# Mutations at the interface of a minibinder and a DUF3788 family protein

A tryptophan lay at the heart of the binding site on the target, a DUF3788 family protein from Chloroflexota, among tyrosines and near several arginines and lysines. The starting design was a helical minibinder of 93 residues. All structures and outcomes described here were computed by a model, and none was measured in a laboratory.

Target sequence: MLFLGVFSMSIGYFTDKKTEPADTDVRRVIGSRLSLWEKVINGIQSTYSPMEDFKFLYGSNYGWGRRFRLKGQLLTSLYPTEGGFTVQIILDPESIEAALNMNTGKNTRQAIEKATPYPEGRWLFIPVENQDDVKDIFDLLILRVKSKKLVKS

Starting design: QALAEFLEQLINLAEDGDDAGIDDDELAMIIYIAADYQGGSYSQSFFEAARRLVDLYREEVAEGKIPPEVQRRLDRIFERIFRYFERALRAAQ

Predicted structure:
Amino acid sequence: MLFLGVFSMSIGYFTDKKTEPADTDVRRVIGSRLSLWEKVINGIQSTYSPMEDFKFLYGSNYGWGRRFRLKGQLLTSLYPTEGGFTVQIILDPESIEAALNMNTGKNTRQAIEKATPYPEGRWLFIPVENQDDVKDIFDLLILRVKSKKLVKS
Amino acid sequence: QALAEFLEQLINLAEDGDDAGIDDDELAMIIYIAADYQGGSYSQSFFEAARRLVDLYREEVAEGKIPPEVQRRLDRIFERIFRYFERALRAAQ
């Protein structure tokens, strides 16, 4: 129970804007879920061949995120967490409706329900804890790509 | 105070010339986070946050803190933010 109140409140683990984390530190922090992290990244890379970087955009409550961009637009961001990671996906209202009609796991459903329903869509933050969560991420990315027309139609 | 931190992030994007590397959804997220700190109604909160960011920016310009090239890039960033919210409001009708 030591750090449940303070450190569990930020999305990402690396909250110092002055210190970009090294890849080895990112992998060490993710720990036992590193294979899921690599599976998400490898799937994104093999499917979309995106540009990648790390950014500190939203302050210390979110921290450093690994971004994947296609044609200058955000595809997704991955935030290392202690013992795992969280995936950010932005979906427009039509895509949210489609996602709610899919057979998704608990983490994906809860992330959709928790997200504020802005007029242009929702910013989802999905903890990835198992292979079913990984499958959900790839399914949601298909919706993101379609809605933003990021690949050939 | 929180708004000043978000203005600093926008200034850094403009100084680096990397504003094209940050898409409109990410810029909107910055404004939504700032609006949550201010409270109020959903539509009122993010327009209020955006207006106050512009006010802070104008103060920095008046104090001579922002070079003209950076000002031009920040003007484009604020145009993107306001156009994004305008499109969002139209889509909600």

Each variant was made from the current lead, initially the starting design. All mutations were in the binder, and the residues they are said to contact belong to the target.

## The central helix and its flanks

The first variant combined I22M, D25E and I33Q. Loop residue I22 had rested on L57; in helix 2, D25 had contacted I90, R144 and K148, and I33 had touched Y58 and Y62. Predicted affinity was essentially unchanged, and the starting design stayed. In a shifted pose, M22 also reached Y58 and Q33 hydrogen-bonded to N61 and the Y58 backbone, while E25 lost K148. Gains and losses may have cancelled.

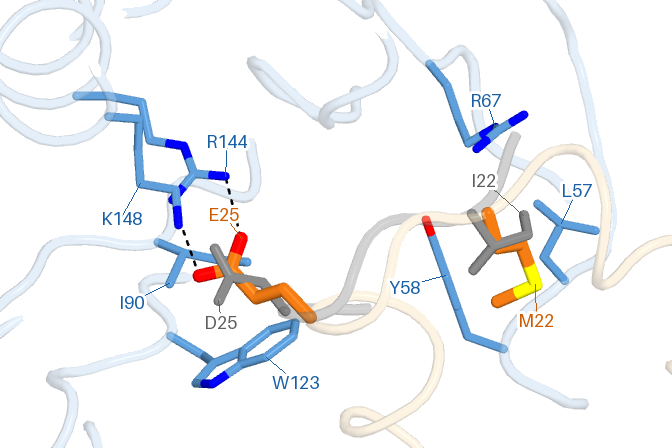
D25E and I22M near target L57, Y58, R144 and K148, with old side chains gray, new ones orange and target residues blue. Here and below, any dashes link polar atoms that lie close in one sampled model; the description keeps to bonds found in a majority of the models.

I22M was next joined by E8Q and Q9V in helix 1, where E8 had formed a salt bridge with K17 and Q9 had grazed the Y58 loop. This variant ranked lower. V9 and M22 both met Y58, but Q8 had no stable partner. Because binder D16 took over the pairing with K17, the contacts did not clearly explain the decline.

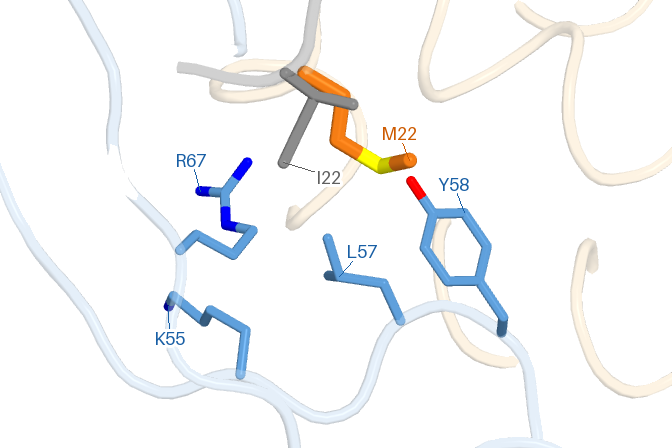
I22M beside target K55, L57, Y58 and R67.

F6Y, E8S and E26A altered a faint contact with Y58, the K17 salt bridge, and a helix 2 glutamate that lay against L57 and L74 and paired with R67. Predicted affinity decreased sharply. The model could not place the binder reliably, plausibly because alanine cannot balance the charge of R67.

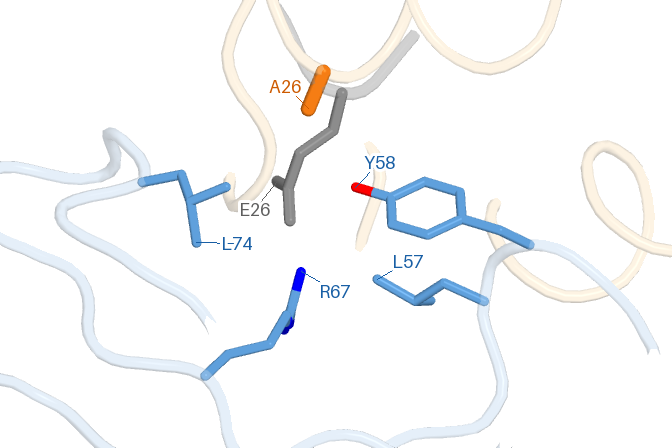
E26A among target L57, Y58, R67 and L74.

E8L, D18N and Y42M changed the partners of target K17 and K55, along with a helix 3 tyrosine that lay on Y118 and P119. The result ranked far worse. The binder moved and none of the new side chains held a contact, suggesting that these peripheral charges, the ring, or both had helped to orient it.

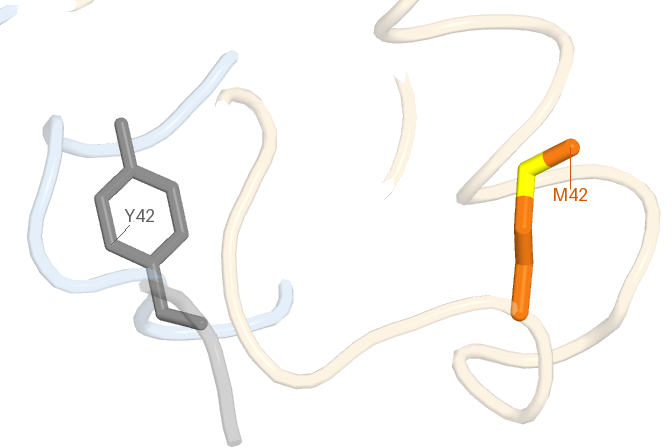
Y42M, with the old binder laid onto the new pose and no target residue near enough to draw.

D25H, I30R and Y32R all fell in helix 2. D25 had paired with R144 and K148, I30 had touched Y58, and Y32 had contacted Y118 and W123 while hydrogen-bonding to E120. By the model, this variant was much less likely to bind. No dependable pose emerged; added positive charge probably suited this basic site poorly.

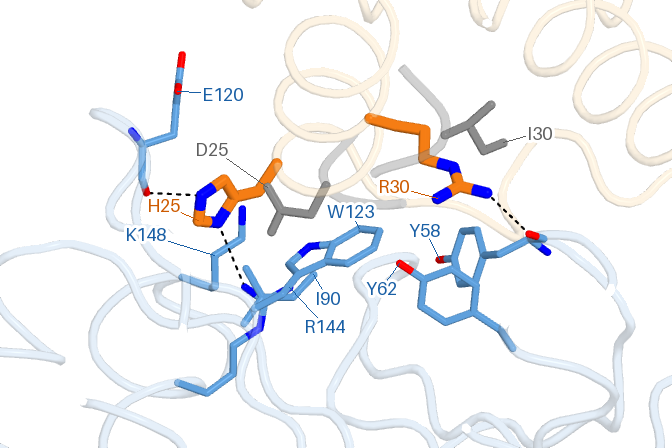
D25H and I30R with target Y58, Y62, R144 and K148.

I22S, Y32I and Y84A replaced the isoleucine on L57 and the tyrosines of helices 2 and 4 that met E120. The variant ranked far lower, and its placement was uncertain. Each side chain had shrunk, so lost packing was a likely cause.

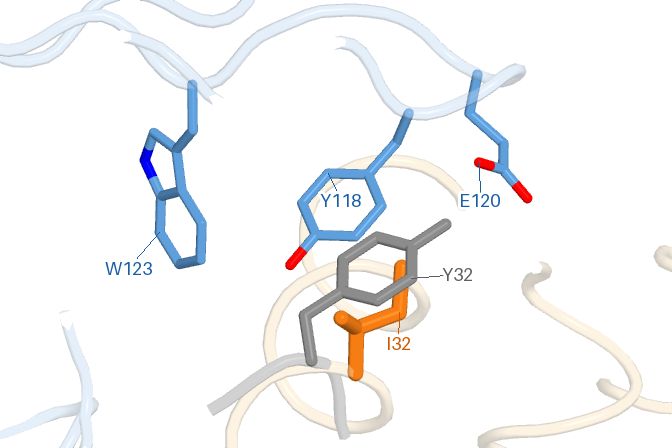
Y32I beside target Y118, E120 and W123.

## The binder loop and the aromatic patch

In the variant G21K, D23V and Y84H, the original glycine had made backbone hydrogen bonds to R67 and R69, D23 had engaged Q73, L74 and R144, and Y84 had touched E120. These mutations were predicted to diminish binding. The pose changed, K21 only brushed G72, and V23 and H84 disengaged. The loop may depend on glycine's flexibility or aspartate's polar contacts.

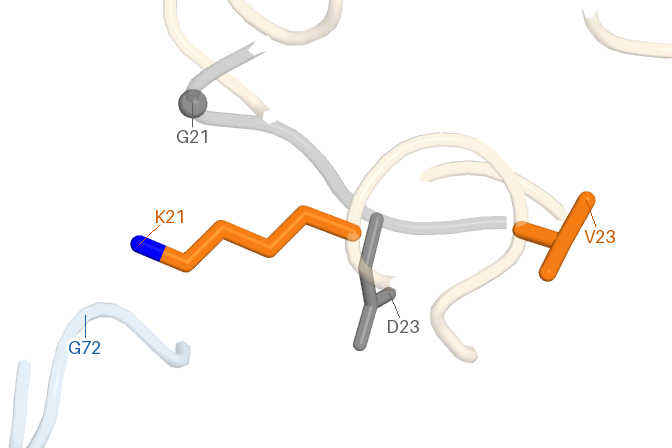
D23V and G21K near target G72, with the old binder laid onto the new pose.

D23N, M29L and A88E changed that same aspartate, a helix 2 methionine nestled among Y58, Y62, W123 and F125, and a helix 4 alanine skimming P119. A large decrease in predicted affinity followed. With the binder displaced, N23 kept only Q73 and L29 only W123, while E88 grazed the like-charged E120. Branched leucine perhaps lacked the reach to span the aromatic patch.

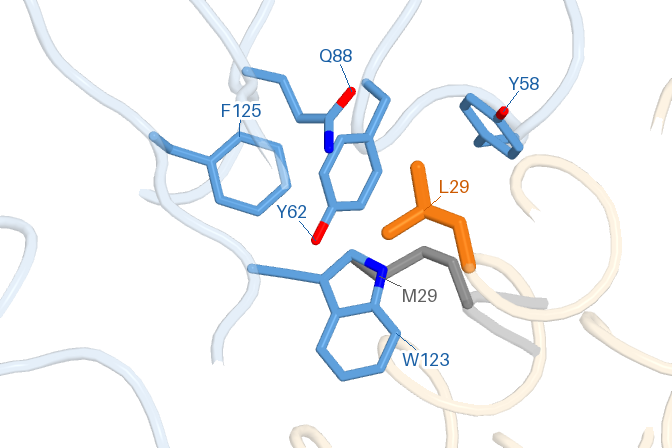
M29L facing target Y58, Y62, W123 and F125.

M29Y altered the same methionine, together with D36G, at a position without lasting contacts, and Y42L, over Y118 and P119. This combination ranked worse. Y29 hydrogen-bonded to Y62 and touched Y118 and W123 but lost Y58 and F125, and L42 kept only P119. The hydroxyl may have misaligned the ring, and glycine may have loosened helix 2.

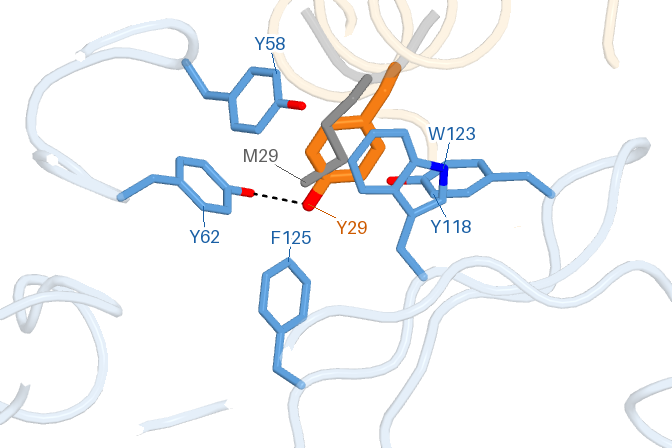
M29Y among target Y58, Y62, Y118, W123 and F125.

## The acidic cluster and the length of helix 2

F6L and A20S changed residues that had only skimmed the target, while E26D shortened the partner of R67. The variant ranked much lower. D26 still paired with R67 and gained a hydrogen bond to Y58, but it left L74, and binder D23 lost R144. Side-chain length may matter here, although these modest changes hardly accounted for so large a drop.

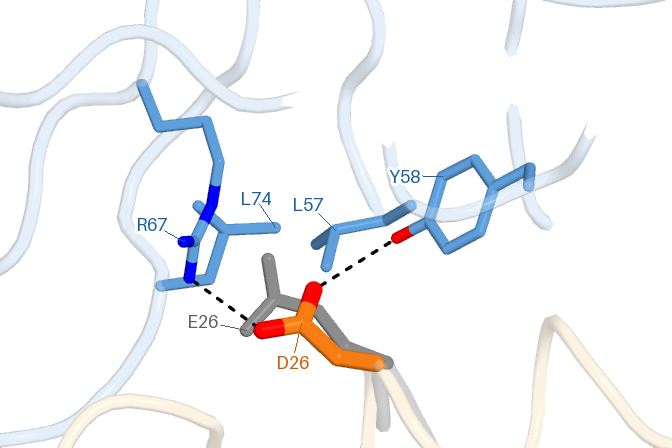
E26D with target L57, Y58, R67 and L74.

D23M, D25E and E26R together altered the acids that had paired with R144, K148 and R67. They were predicted to diminish binding greatly, and the model found no convincing arrangement. Removing one negative charge and reversing another probably spoiled the match to these basic residues.

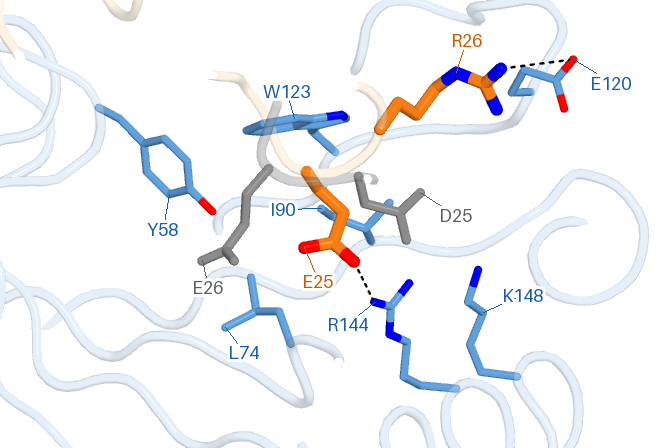
D25E and E26R near target Y58, L74, R144 and K148.

D36W and Y37F changed helix 2 residues that lacked stable contacts, and Y84L replaced a ring resting on E120. The model rated this variant less likely to bind. W36 reached F3 and F37 brushed N61, but L84 held nothing. The new packing may not have repaid the loss at E120.

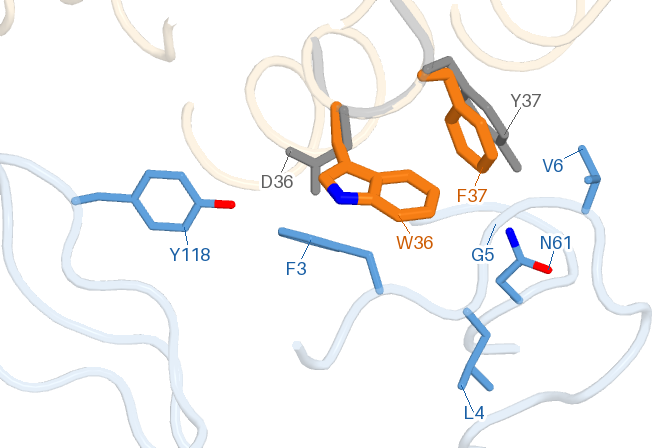
Y37F and D36W near target F3, N61 and Y118.

D25F, I30R and A88V affected residues facing R144 and K148, Y58, and P119, respectively. Predicted affinity fell steeply, with no trustworthy pose. As in the earlier I30R variant, an acid was lost while an arginine was added, and either could have been responsible.

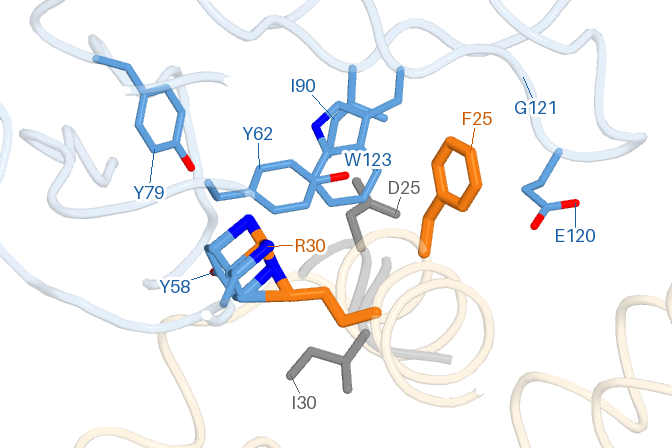
D25F and I30R with target Y58, Y62, I90 and W123.

G21A, E26A and I30E changed the glycine bonded to R67 and R69, the glutamate paired with R67, and the isoleucine on Y58. This set ranked far below the current lead and could not be positioned with confidence. Every variant altering E26 had fared very poorly, which implicated that residue without isolating it.

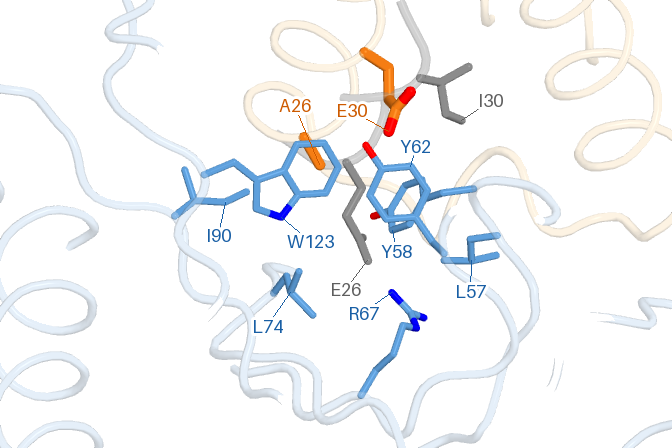
E26A and I30E among target L57, Y58, R67 and L74.

## Around target Y58 and the basic rim

I22M and I33Q returned alongside M29F. The original residues had covered L57 and the aromatic patch of Y58, Y62, W123 and F125. Predicted affinity increased, and this variant became the current lead. In a shifted pose, F29 kept the methionine's partners and added Y118, M22 spanned L57 and Y58, and Q33 bonded to the Y58 backbone. Binder D16 replaced E8 at K17, and binder D23 lost R144. I22M and I33Q had brought no gain when paired with D25E, so a nonpolar ring filling the patch was the likeliest explanation, though M29F was never tested alone.

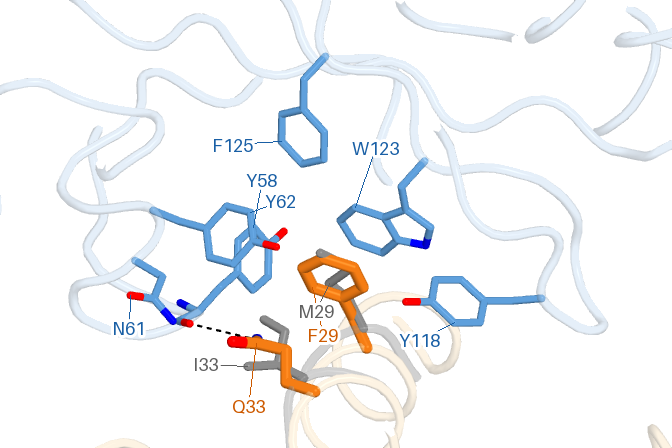
M29F and I33Q against target Y58, Y62, Y118, W123 and F125.

Q9V, N12D and D25E were made on that background, where Q9 touched G59, N12 touched K17, and D25 paired with K148 close to the like-charged E120. The variant ranked higher and was carried forward as the current lead. V9 contacted both Y58 and G59, D12 stayed against K17, and the longer E25 reached R144 as well as K148. Better packing and charge pairing may both have contributed. Since Q9V and D25E had also appeared in variants that did not improve, any benefit seemed to depend on context.

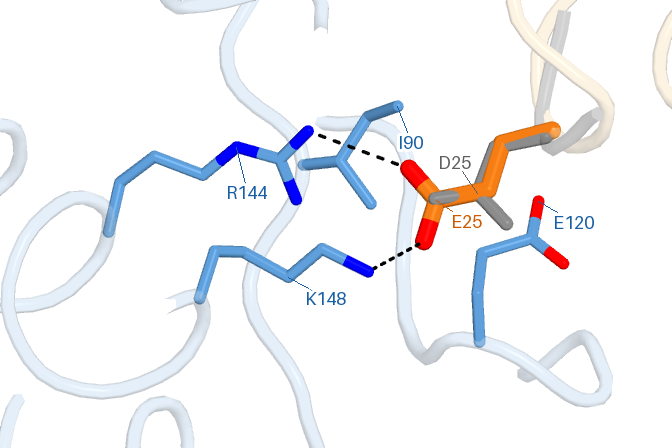
D25E beside target I90, E120, R144 and K148.

L13V, D18Q and Y42S followed. L13 in helix 1 had rested on L57, loop residue D18 had paired with K17 and K55, and Y42 had lain on P117. By the model, binding became far less likely. The binder shifted, V13 scarcely reached L57, and Q18 and S42 lost their partners. This echoed the earlier joint mutation of D18 and Y42, suggesting that at least one was an anchor.

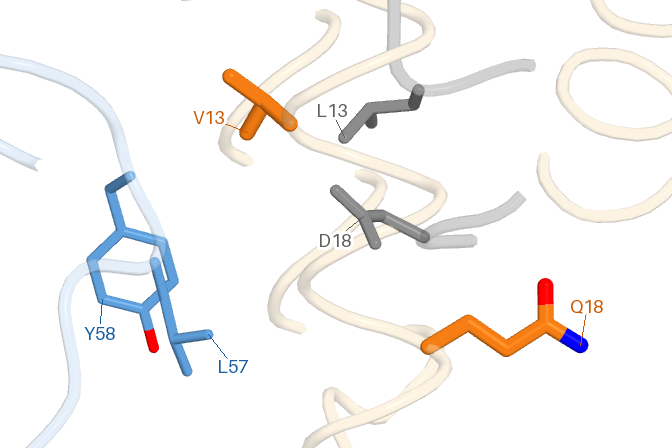
D18Q and L13V near target L57 and Y58, with the old binder laid onto the new pose.

D16E, M22D and Y42R changed a partner of K17, the methionine on L57 and Y58, and the tyrosine on P117. The variant ranked worse than the current lead. In the altered pose, E16 paired with R67 but approached the acidic D53, D22 made a backbone hydrogen bond to Q73, and R42 found no steady partner. Putting charges at packing positions probably carried a cost.

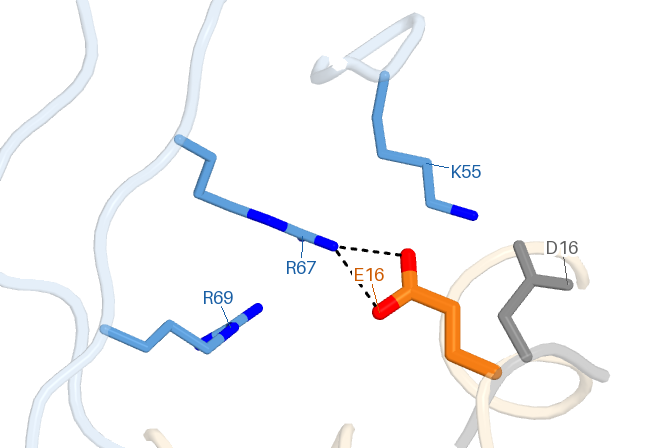
D16E near target K55, R67 and R69, with the old binder laid onto the new pose.

## The whole interface

The best design carried Q9V, N12D, I22M, D25E, M29F and I33Q. It ranked far better than the starting design, and its interface was predicted with confidence.

Final design: QALAEFLEVLIDLAEDGDDAGMDDEELAFIIYQAADYQGGSYSQSFFEAARRLVDLYREEVAEGKIPPEVQRRLDRIFERIFRYFERALRAAQ

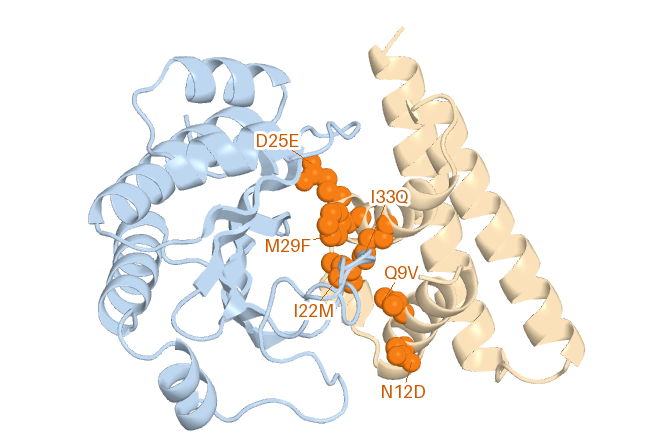
The final complex, with the target pale blue, the binder pale orange and side chains that differ from the start as orange spheres.

Because mutations always came in groups, preferences at single positions remained inferences. The predictions favored a nonpolar center, with phenylalanine at binder position 29 against target W123 and its aromatic neighbors, and V9, L13 and M22 along target L57 and Y58. Glutamine at 33 suited the backbone of that loop. Around this center they favored acids: D16 and D18 toward target K17 and K55, E25 toward R144 and K148, and a full-length glutamate at 26 toward R67. Binder G21 and D23 supplied hydrogen bonds from the loop, while Y32, Y42 and Y84 held the target segment from P117 to E120.

The predictions disfavored variants that removed the acids at 18, 23, 25 or 26, put charges at 22 or 30, placed leucine or tyrosine at 29, or replaced G21 or the tyrosines at 32, 42 and 84.